The target is small ribosomal subunit protein uS8 from the Microgenomates group, or possibly one domain of it. Its binding site spans an acidic helix, neighbouring strands and several loops.

Target sequence: MITDPIADMLSQIKNAFLVKRATLTIPHSKLKEKIIEVLIEEGYLQNLKLKEEGKKKFLEIYLKYLEDGTPAVTDIKRVSKSSLRRYTSKKMFEIDSSLGISILTTSKGVLSDSKAKKLGVGGEIICRVY

Starting antibody Fv: VH: EVQLQQSGPELVKPGASVKISCKASGYTFTNLFMHWVKQSHGKSLEWVGYTYSYFGDTGYNQKFKSKATLTLDNSSRTAYMELRSLTSEDSAVYYCVRPYQERRGKIYYYWGQGTTLTVSS VL: DIKMTQSPSSMYASLGERVTITCKASQGLVFPPSWFQQKPGKSPKTLIYRGSNLQDGVPSRFSGSGSGQDYSLTISSLEYEDMGIYYCLQTYGFTWTFGAGTKLELK

Modelled complex:
């Protein structure tokens, strides 16, 4: 039983990096796809492909390694404390971006903290990436 | 600083093959992602395909799949494009292009200087 | 396969003029396009990456905008050094598609 599909995806990504995999294939969802697109946009993942096998859809996620072979992702943390997850547009400037990024759901979609700040929106933090 | 140095101009006869090289410097080769682009008549840019050194992955534009072979030599940090069964339509400038994205950031496109191929009888 | 329809194919413009070049994608783009400038005898050079982000060393008179299928590159006040050929590029799933190019010439 999967009670948090996003936490499951993030754990699978971390594990795939630990064993130096090239790719990771998971069942598709729109939210997963949007999170992966942010990670690609911010330079943490290489690319993705949508795959169909019959009626079922999958995300094939291409992992990214830096020039020295180290994973582009040092860590990913699922933000689970609900009372600390929601940010107004003004509180977005309290997010520390010096070491990594936050990924949020917002009224304008799934965005990084920097992009949410530029668009003047707040939202709910999904995870932090280092 | 990343630099891509391509092999020199080629003048060849129809039906021959040519192998164009692109040597990368200024970084480790374990993460070399290289694209190839054809430029016809000084304007038209067409994507040929890519190689990726880390996993040995190669992909092609369908238009070029029977014309081009893309390979990579990790030890020499050199990517290669072989063009076969040359015709005058293959006369063009060919570029290698390395996309690179910093973590959390900017995307750079590093272009080789181009290799002019002239196919004439 | 995504097609990028770039227009115009060529244009003349005067110094100080506002210039706009467009690219229309055949379907909505996952990643907004990048824009390149190529001068005679030179390799292309990045102006804008991912739709609207100005590359290092590129003058602020260049800007990119758009969403979905419709994207543009704008030069707010044309300078002599801006003559050349401009391209948009879309990427997705490792596949690259260039616009056909726009040649910009001084009037």
């Amino acid at each position: 039983m999967i009670t948090d599909p996003i936490a499951d995806m993030l754990s699978q990504i971390k594990n795939a990096f630990l064993v130096k995999r090239a790719t990771l294939t998971i069942p598709h969802s729109k939210l997963k796809e949007k999170i992966i697109e942010v990670l690609i946009e911010e330079g943490y993942l290489q690319n993705l492909k949508l795959k169909e096998e019959g009626k079922k859809k999958f995300l094939e996620i291409y992992l990214k390694y830096l020039e020295d072979g180290t994973p582009a992702v040092t860590d990913i943390k699922r933000v689970s404390k609900s009372s600390l997850r929601r940010y107004t547009s003004k509180k977005m400037f309290e997010i520390d971006s010096s070491l990594g990024i936050s990924i949020l759901t917002t009224s304008k979609g799934v965005l990084s903290d920097s992009k949410a700040k530029k668009l003047g929106v707040g939202g709910e933090i999904i995870c932090r990436v280092y | 600083e990343v630099q891509l140095q391509q092999s020199g101009p080629e003048l060849v006869k129809p039906g021959a093959s040519v192998k164009i090289s692109c040597k990368a410097s200024g970084y480790t080769f374990t993460n070399l992602f290289m694209h190839w682009v054809k430029q016809s008549h000084g304007k038209s840019l067409e994507w040929v395909g890519y190689t990726y050194s880390y996993f040995g992955d190669t992909g092609y534009n369908q238009k070029f799949k029977s014309k081009a072979t893309l390979t990579l030599d990790n030890s020499s940090r050199t990517a290669y494009m072989e063009l076969r069964s040359l015709t005058s339509e293959d006369s063009a400038v060919y570029y290698c292009v390395r996309p690179y994205q910093e973590r959390r950031g900017k995307i750079y496109y590093y272009w080789g200087q181009g290799t002019t191929l002239t196919v004439s009888s | 396969d995504i097609k990028m329809t770039q227009s115009p194919s060529s244009m003349y413009a005067s110094l100080g003029e506002r210039v706009t070049i467009t690219c229309k994608a055949s379907q909505g783009l996952v990643f907004p396009p990048s824009w390149f400038q190529q001068k005679p005898g030179k390799s292309p050079k990045t102006l804008i990456y991912r739709g609207s982000n100005l590359q290092d060393g590129v003058p602020s008179r260049f800007s990119g905008s758009g969403s979905g299928q419709d994207y543009s590159l704008t030069i707010s006040s044309l300078e002599y050094e801006d003559m050349g050929i401009y391209y948009c590029l879309q990427t997705y799933g490792f596949t690259w598609t260039f616009g056909a190019g726009t040649k910009l010439e001084l009037k």

All structures and binding outcomes here are computed, not measured. Binder residues carry H: or L: for the heavy or light chain, numbered sequentially along each, and target residues have no prefix. Each variant is compared with the parent sequence, the best design so far.

## Variant 1: CDR-H3

With H:Arg103 to Met, H:Arg104 to Ile and H:Gly105 to Tyr, the complex is predicted to be far weaker than the parent's. Both arginines originally rest against Tyr44 and hydrogen-bond to the target backbone, H:Arg103 at Ala72 and H:Arg104 at Ser97 and Ser98. The variant cannot be placed reliably. Losing the H:Arg104 side-chain bonds or crowding the glycine position could be responsible.

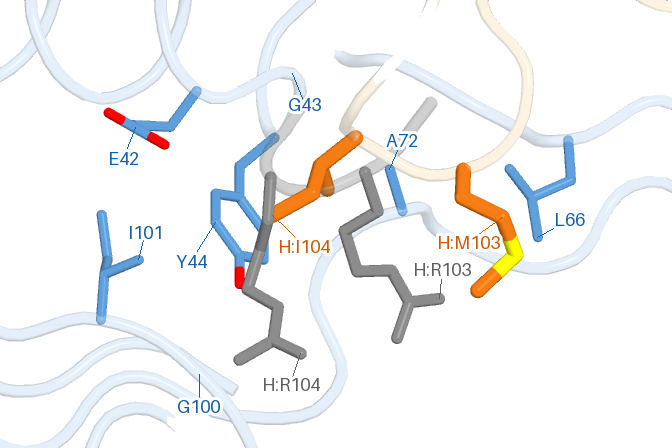
H:Arg103 to Met and H:Arg104 to Ile near Tyr44 and Gly100, with old side chains gray, new ones orange and target residues blue. Throughout, dashed lines are the polar contacts of just the one model drawn; only those that persist from model to model count as bonds in the text.

## Variant 2: CDR-H2 and CDR-H3

Combining H:Tyr54 to Phe, H:Pro99 to Tyr and H:Tyr108 to Glu lowers predicted affinity. The ring at H:54 still meets Tyr65, and the other two positions make little or no target contact. H:Arg104 loses its bond to Ser98, suggesting an indirect disturbance of CDR-H3.

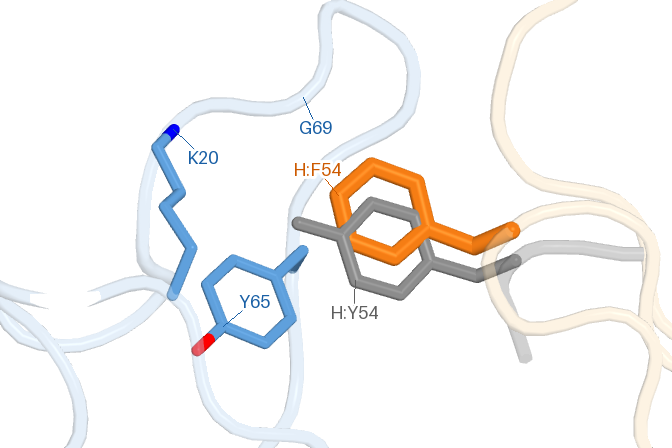
H:Tyr54 to Phe beside Lys20 and Tyr65.

## Variant 3: CDR-H2 and CDR-H3

Our model estimates that H:Thr58 to Ala with H:Arg103 to Pro greatly boosts binding, and this becomes the parent sequence. Proline gives up the hydrogen bond to Ala72 but nestles against Gly43, Tyr44, Leu66 and Ala72. Its compact ring probably suits this largely nonpolar patch and stiffens the loop. H:58 has no lasting contact either way, though its contribution is not tested separately.

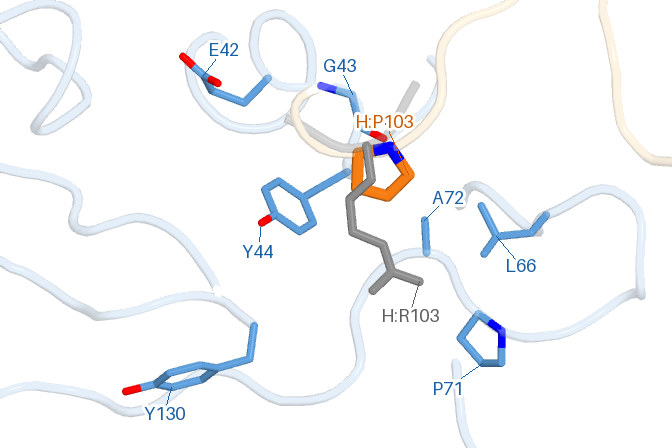
H:Arg103 to Pro among Gly43, Tyr44, Leu66 and Ala72.

## Variant 4: CDR-H1 and CDR-L3

After H:Asn31 to Gly and L:Thr95 to Val, predicted affinity is about the same, so the parent stays. Glycine loses the asparagine's bond to the Leu63 backbone and its contact with Tyr65, while L:95 remains unengaged. New hydrogen bonds from H:Tyr50 to Lys49 and H:Tyr52 to Leu63 may compensate.

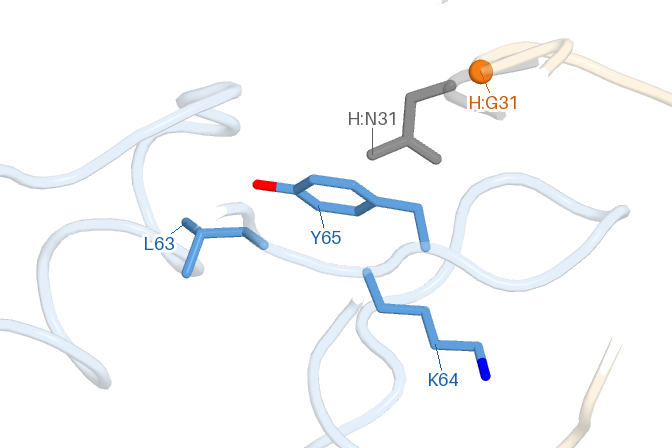
H:Asn31 to Gly beside Leu63 and Tyr65.

## Variant 5: CDR-H1 and CDR-H2

The computed consequence of H:Asn31 to Gly with H:Asp57 to Glu is roughly preserved binding, and neither is kept. The H:Asn31 contacts vanish again, while the longer glutamate reaches Tyr62 to form a hydrogen bond. The asparagine appears dispensable, at least when other bonds form.

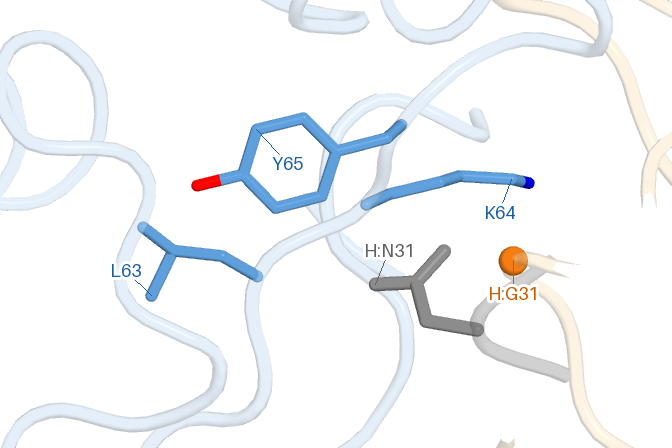
H:Asn31 to Gly near Leu63, Lys64 and Tyr65.

## Variant 6: CDR-H1, CDR-H2 and CDR-L1

The binder with H:Asn31 to Leu, H:Tyr54 to Val and L:Phe31 to Met is predicted to underperform the parent. The heavy-chain substitutions remove bonds to the backbones of Leu63 and Lys20. Methionine retains only Ile40 of the Glu37, Ile40 and Glu41 surface that phenylalanine covers, perhaps because a flat ring fits this helix better. The whole binder also shifts, obscuring any single cause.

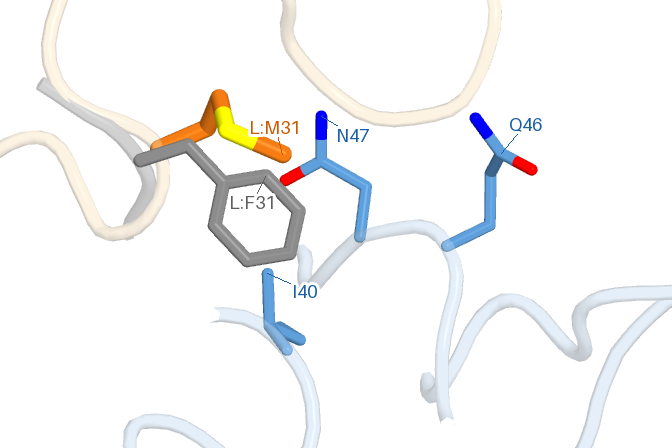
L:Phe31 to Met near Ile40, with the old binder overlaid on the new pose.

## Variant 7: CDR-H1 and CDR-H2

With H:Tyr27 to Asn and H:Tyr54 to Phe, the modelled complex is about as tight as before, and the parent stands. Asparagine only grazes Glu67, where tyrosine lies against it. Phenylalanine keeps the Ala22 contact but lacks the hydroxyl to bond with Lys20. Neither lost interaction seems essential.

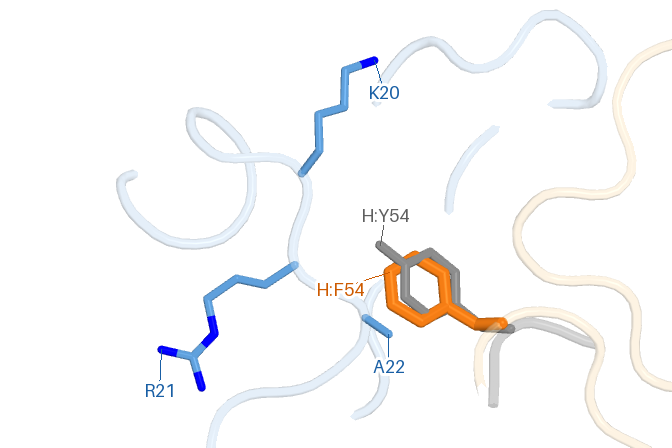
H:Tyr54 to Phe beside Lys20, Arg21 and Ala22.

## Variant 8: CDR-H1 and CDR-H3

Pairing H:Phe33 to Tyr with H:Gln101 to Asn sharply lowers predicted affinity. In the parent, H:Phe33 lies against Gln46 and Tyr62, while H:Gln101 bonds to the Glu41 backbone and contacts Gly43. No dependable arrangement emerges for the variant. The shorter amide may fail to reach Glu41, or the added hydroxyl may not fit.

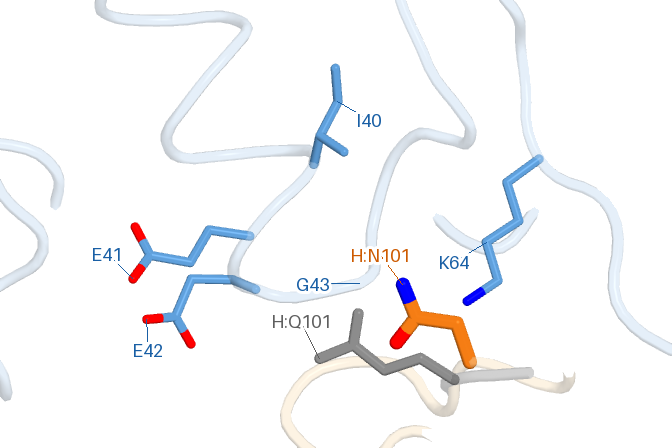
H:Gln101 to Asn near Glu41, Gly43 and Lys64.

## Variant 9: CDR-H3 and CDR-L1

Our model estimates that H:Pro103 to Arg with L:Phe31 to Tyr greatly diminishes binding. The variant's contacts are too uncertain to describe. Losing proline's fit against Tyr44 and Leu66 would agree with variant 3. However, the starting design docks with arginine there, so the new hydroxyl near Ile40 may also hurt.

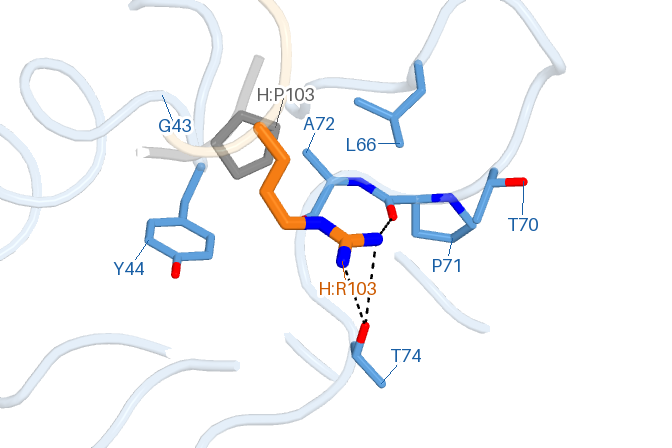
H:Pro103 to Arg among Tyr44, Leu66 and Ala72.

## Variant 10: CDR-H2 and CDR-H3

After H:Phe55 to Ser and H:Glu102 to Lys, predicted affinity is higher, and both enter the parent sequence. Serine gives up contact with Ala22 and Thr23, and H:102 only brushes the target either way, so contacts do not explain the gain. Reversing a negative charge near Glu42 plausibly improves attraction to this acidic surface.

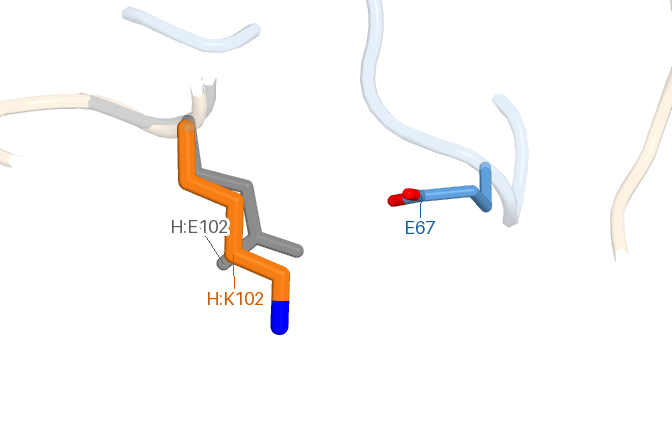
H:Glu102 to Lys, shown with Glu67.

## Variant 11: the heavy-chain loops

The expected consequence of H:Leu32 to Ser, H:Tyr54 to Gly and H:Lys106 to Pro is essentially preserved binding, and none is adopted. Glycine abandons Lys20 and Ala22, while the other two positions remain peripheral. The H:54 ring appears optional, although new packing of L:Arg50 against Glu41 may offset its loss.

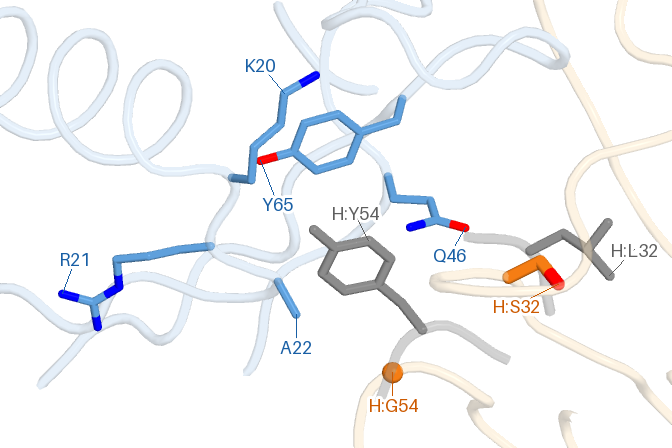
H:Tyr54 to Gly and H:Leu32 to Ser near Lys20, Ala22 and Gln46.

## Variant 12: CDR-L2 and CDR-L3

The binder with L:Gln55 to Ala and L:Phe94 to Gly roughly matches the parent in predicted affinity and is set aside. L:55 has no stable contact. At L:94, ring packing against Asn47, Lys49 and Tyr62 gives way to a backbone hydrogen bond to Asn47, and H:Tyr50 gains a bond to Lys49. The exchange appears about even.

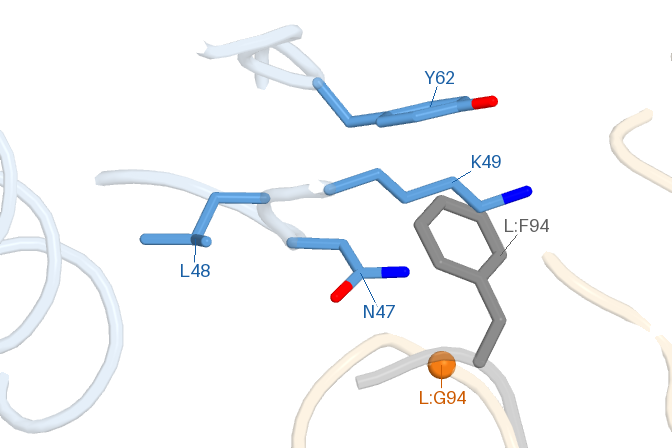
L:Phe94 to Gly beside Asn47, Lys49 and Tyr62.

## Variant 13: CDR-H1 and CDR-H2

With H:Tyr27 to Glu, H:Thr28 to Ser and H:Tyr54 to Phe, the complex is predicted to be about as tight, leaving the parent unchanged. Glu67 now faces a like charge and loses its backbone bond to H:28, suggesting that this region is forgiving. H:Phe54 trades the Lys20 bond for broader contact with Arg21, Ala22 and Tyr65.

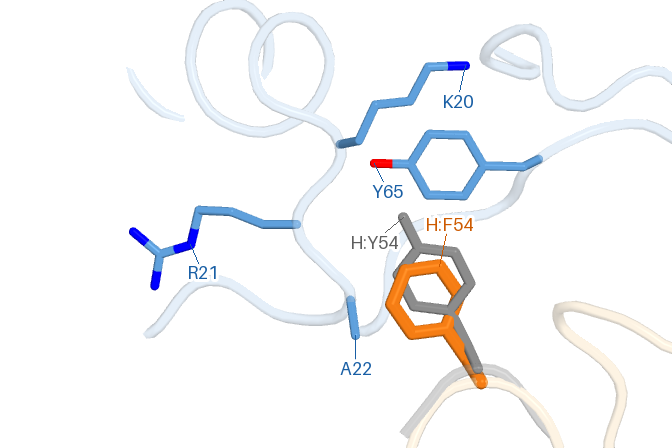
H:Tyr54 to Phe among Arg21, Ala22 and Tyr65.

## Variant 14: CDR-L3

Together, L:Gly93 to Ser, L:Phe94 to Gly and L:Thr95 to Val raise predicted affinity and are retained. Serine hydrogen-bonds to the Leu48 backbone, L:Gly94 takes over the Asn47 bond from L:Gly93, and H:Tyr50 again reaches Lys49. Valine makes no lasting contact. Since the other two substitutions each appear in neutral variants, serine is the likeliest contributor, though it may depend on them.

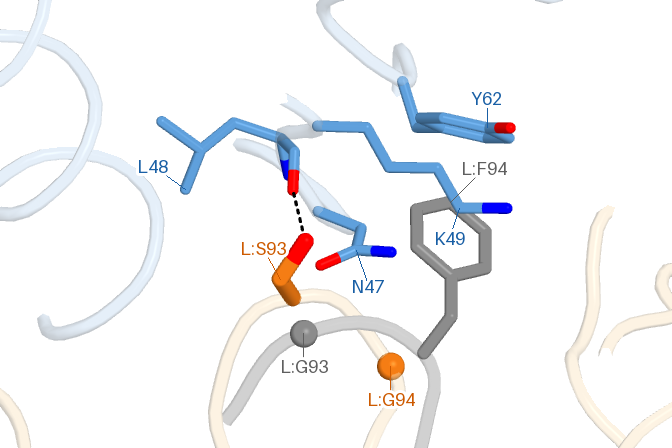
L:Gly93 to Ser and L:Phe94 to Gly along Asn47, Leu48 and Lys49.

## The resulting design

Variant 14 is the best overall, with far stronger predicted binding than the start. It combines the substitutions of variants 3, 10 and 14.

Final sequence: VH: EVQLQQSGPELVKPGASVKISCKASGYTFTNLFMHWVKQSHGKSLEWVGYTYSYSGDAGYNQKFKSKATLTLDNSSRTAYMELRSLTSEDSAVYYCVRPYQKPRGKIYYYWGQGTTLTVSS VL: DIKMTQSPSSMYASLGERVTITCKASQGLVFPPSWFQQKPGKSPKTLIYRGSNLQDGVPSRFSGSGSGQDYSLTISSLEYEDMGIYYCLQTYSGVWTFGAGTKLELK

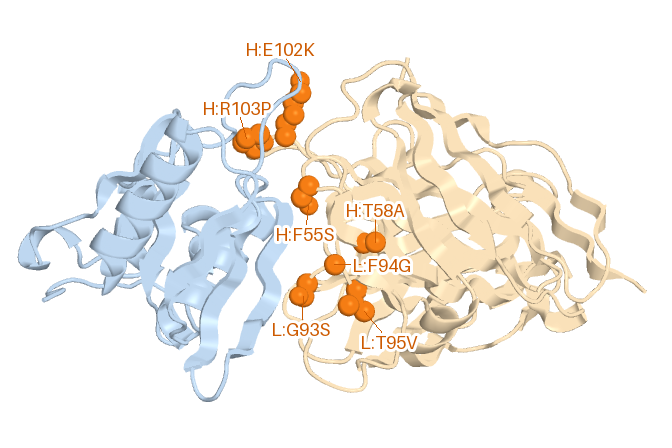
The final complex, with the target pale blue, the binder pale orange and side chains that differ from the start as orange spheres.

The predictions favor a CDR-H3 fitted closely around Glu41 to Tyr44, with glutamine at H:101 and arginine at H:104 bonding to the target backbone, and proline at H:103 filling the nonpolar patch. They also favor phenylalanine at H:33 against Tyr62 and at L:31 against the helix, small residues at L:93 and L:94 that hydrogen-bond to the strand, and possibly positive charge at H:102. Positions H:27, H:31 and H:54 are more permissive.

Because substitutions come in groups, these preferences are inferences. The changes to avoid are those associated with the largest predicted losses: shortening H:Gln101, restoring arginine at H:103, placing bulky hydrophobic residues across H:103 to H:105, and adding hydroxyls to the two interface phenylalanines.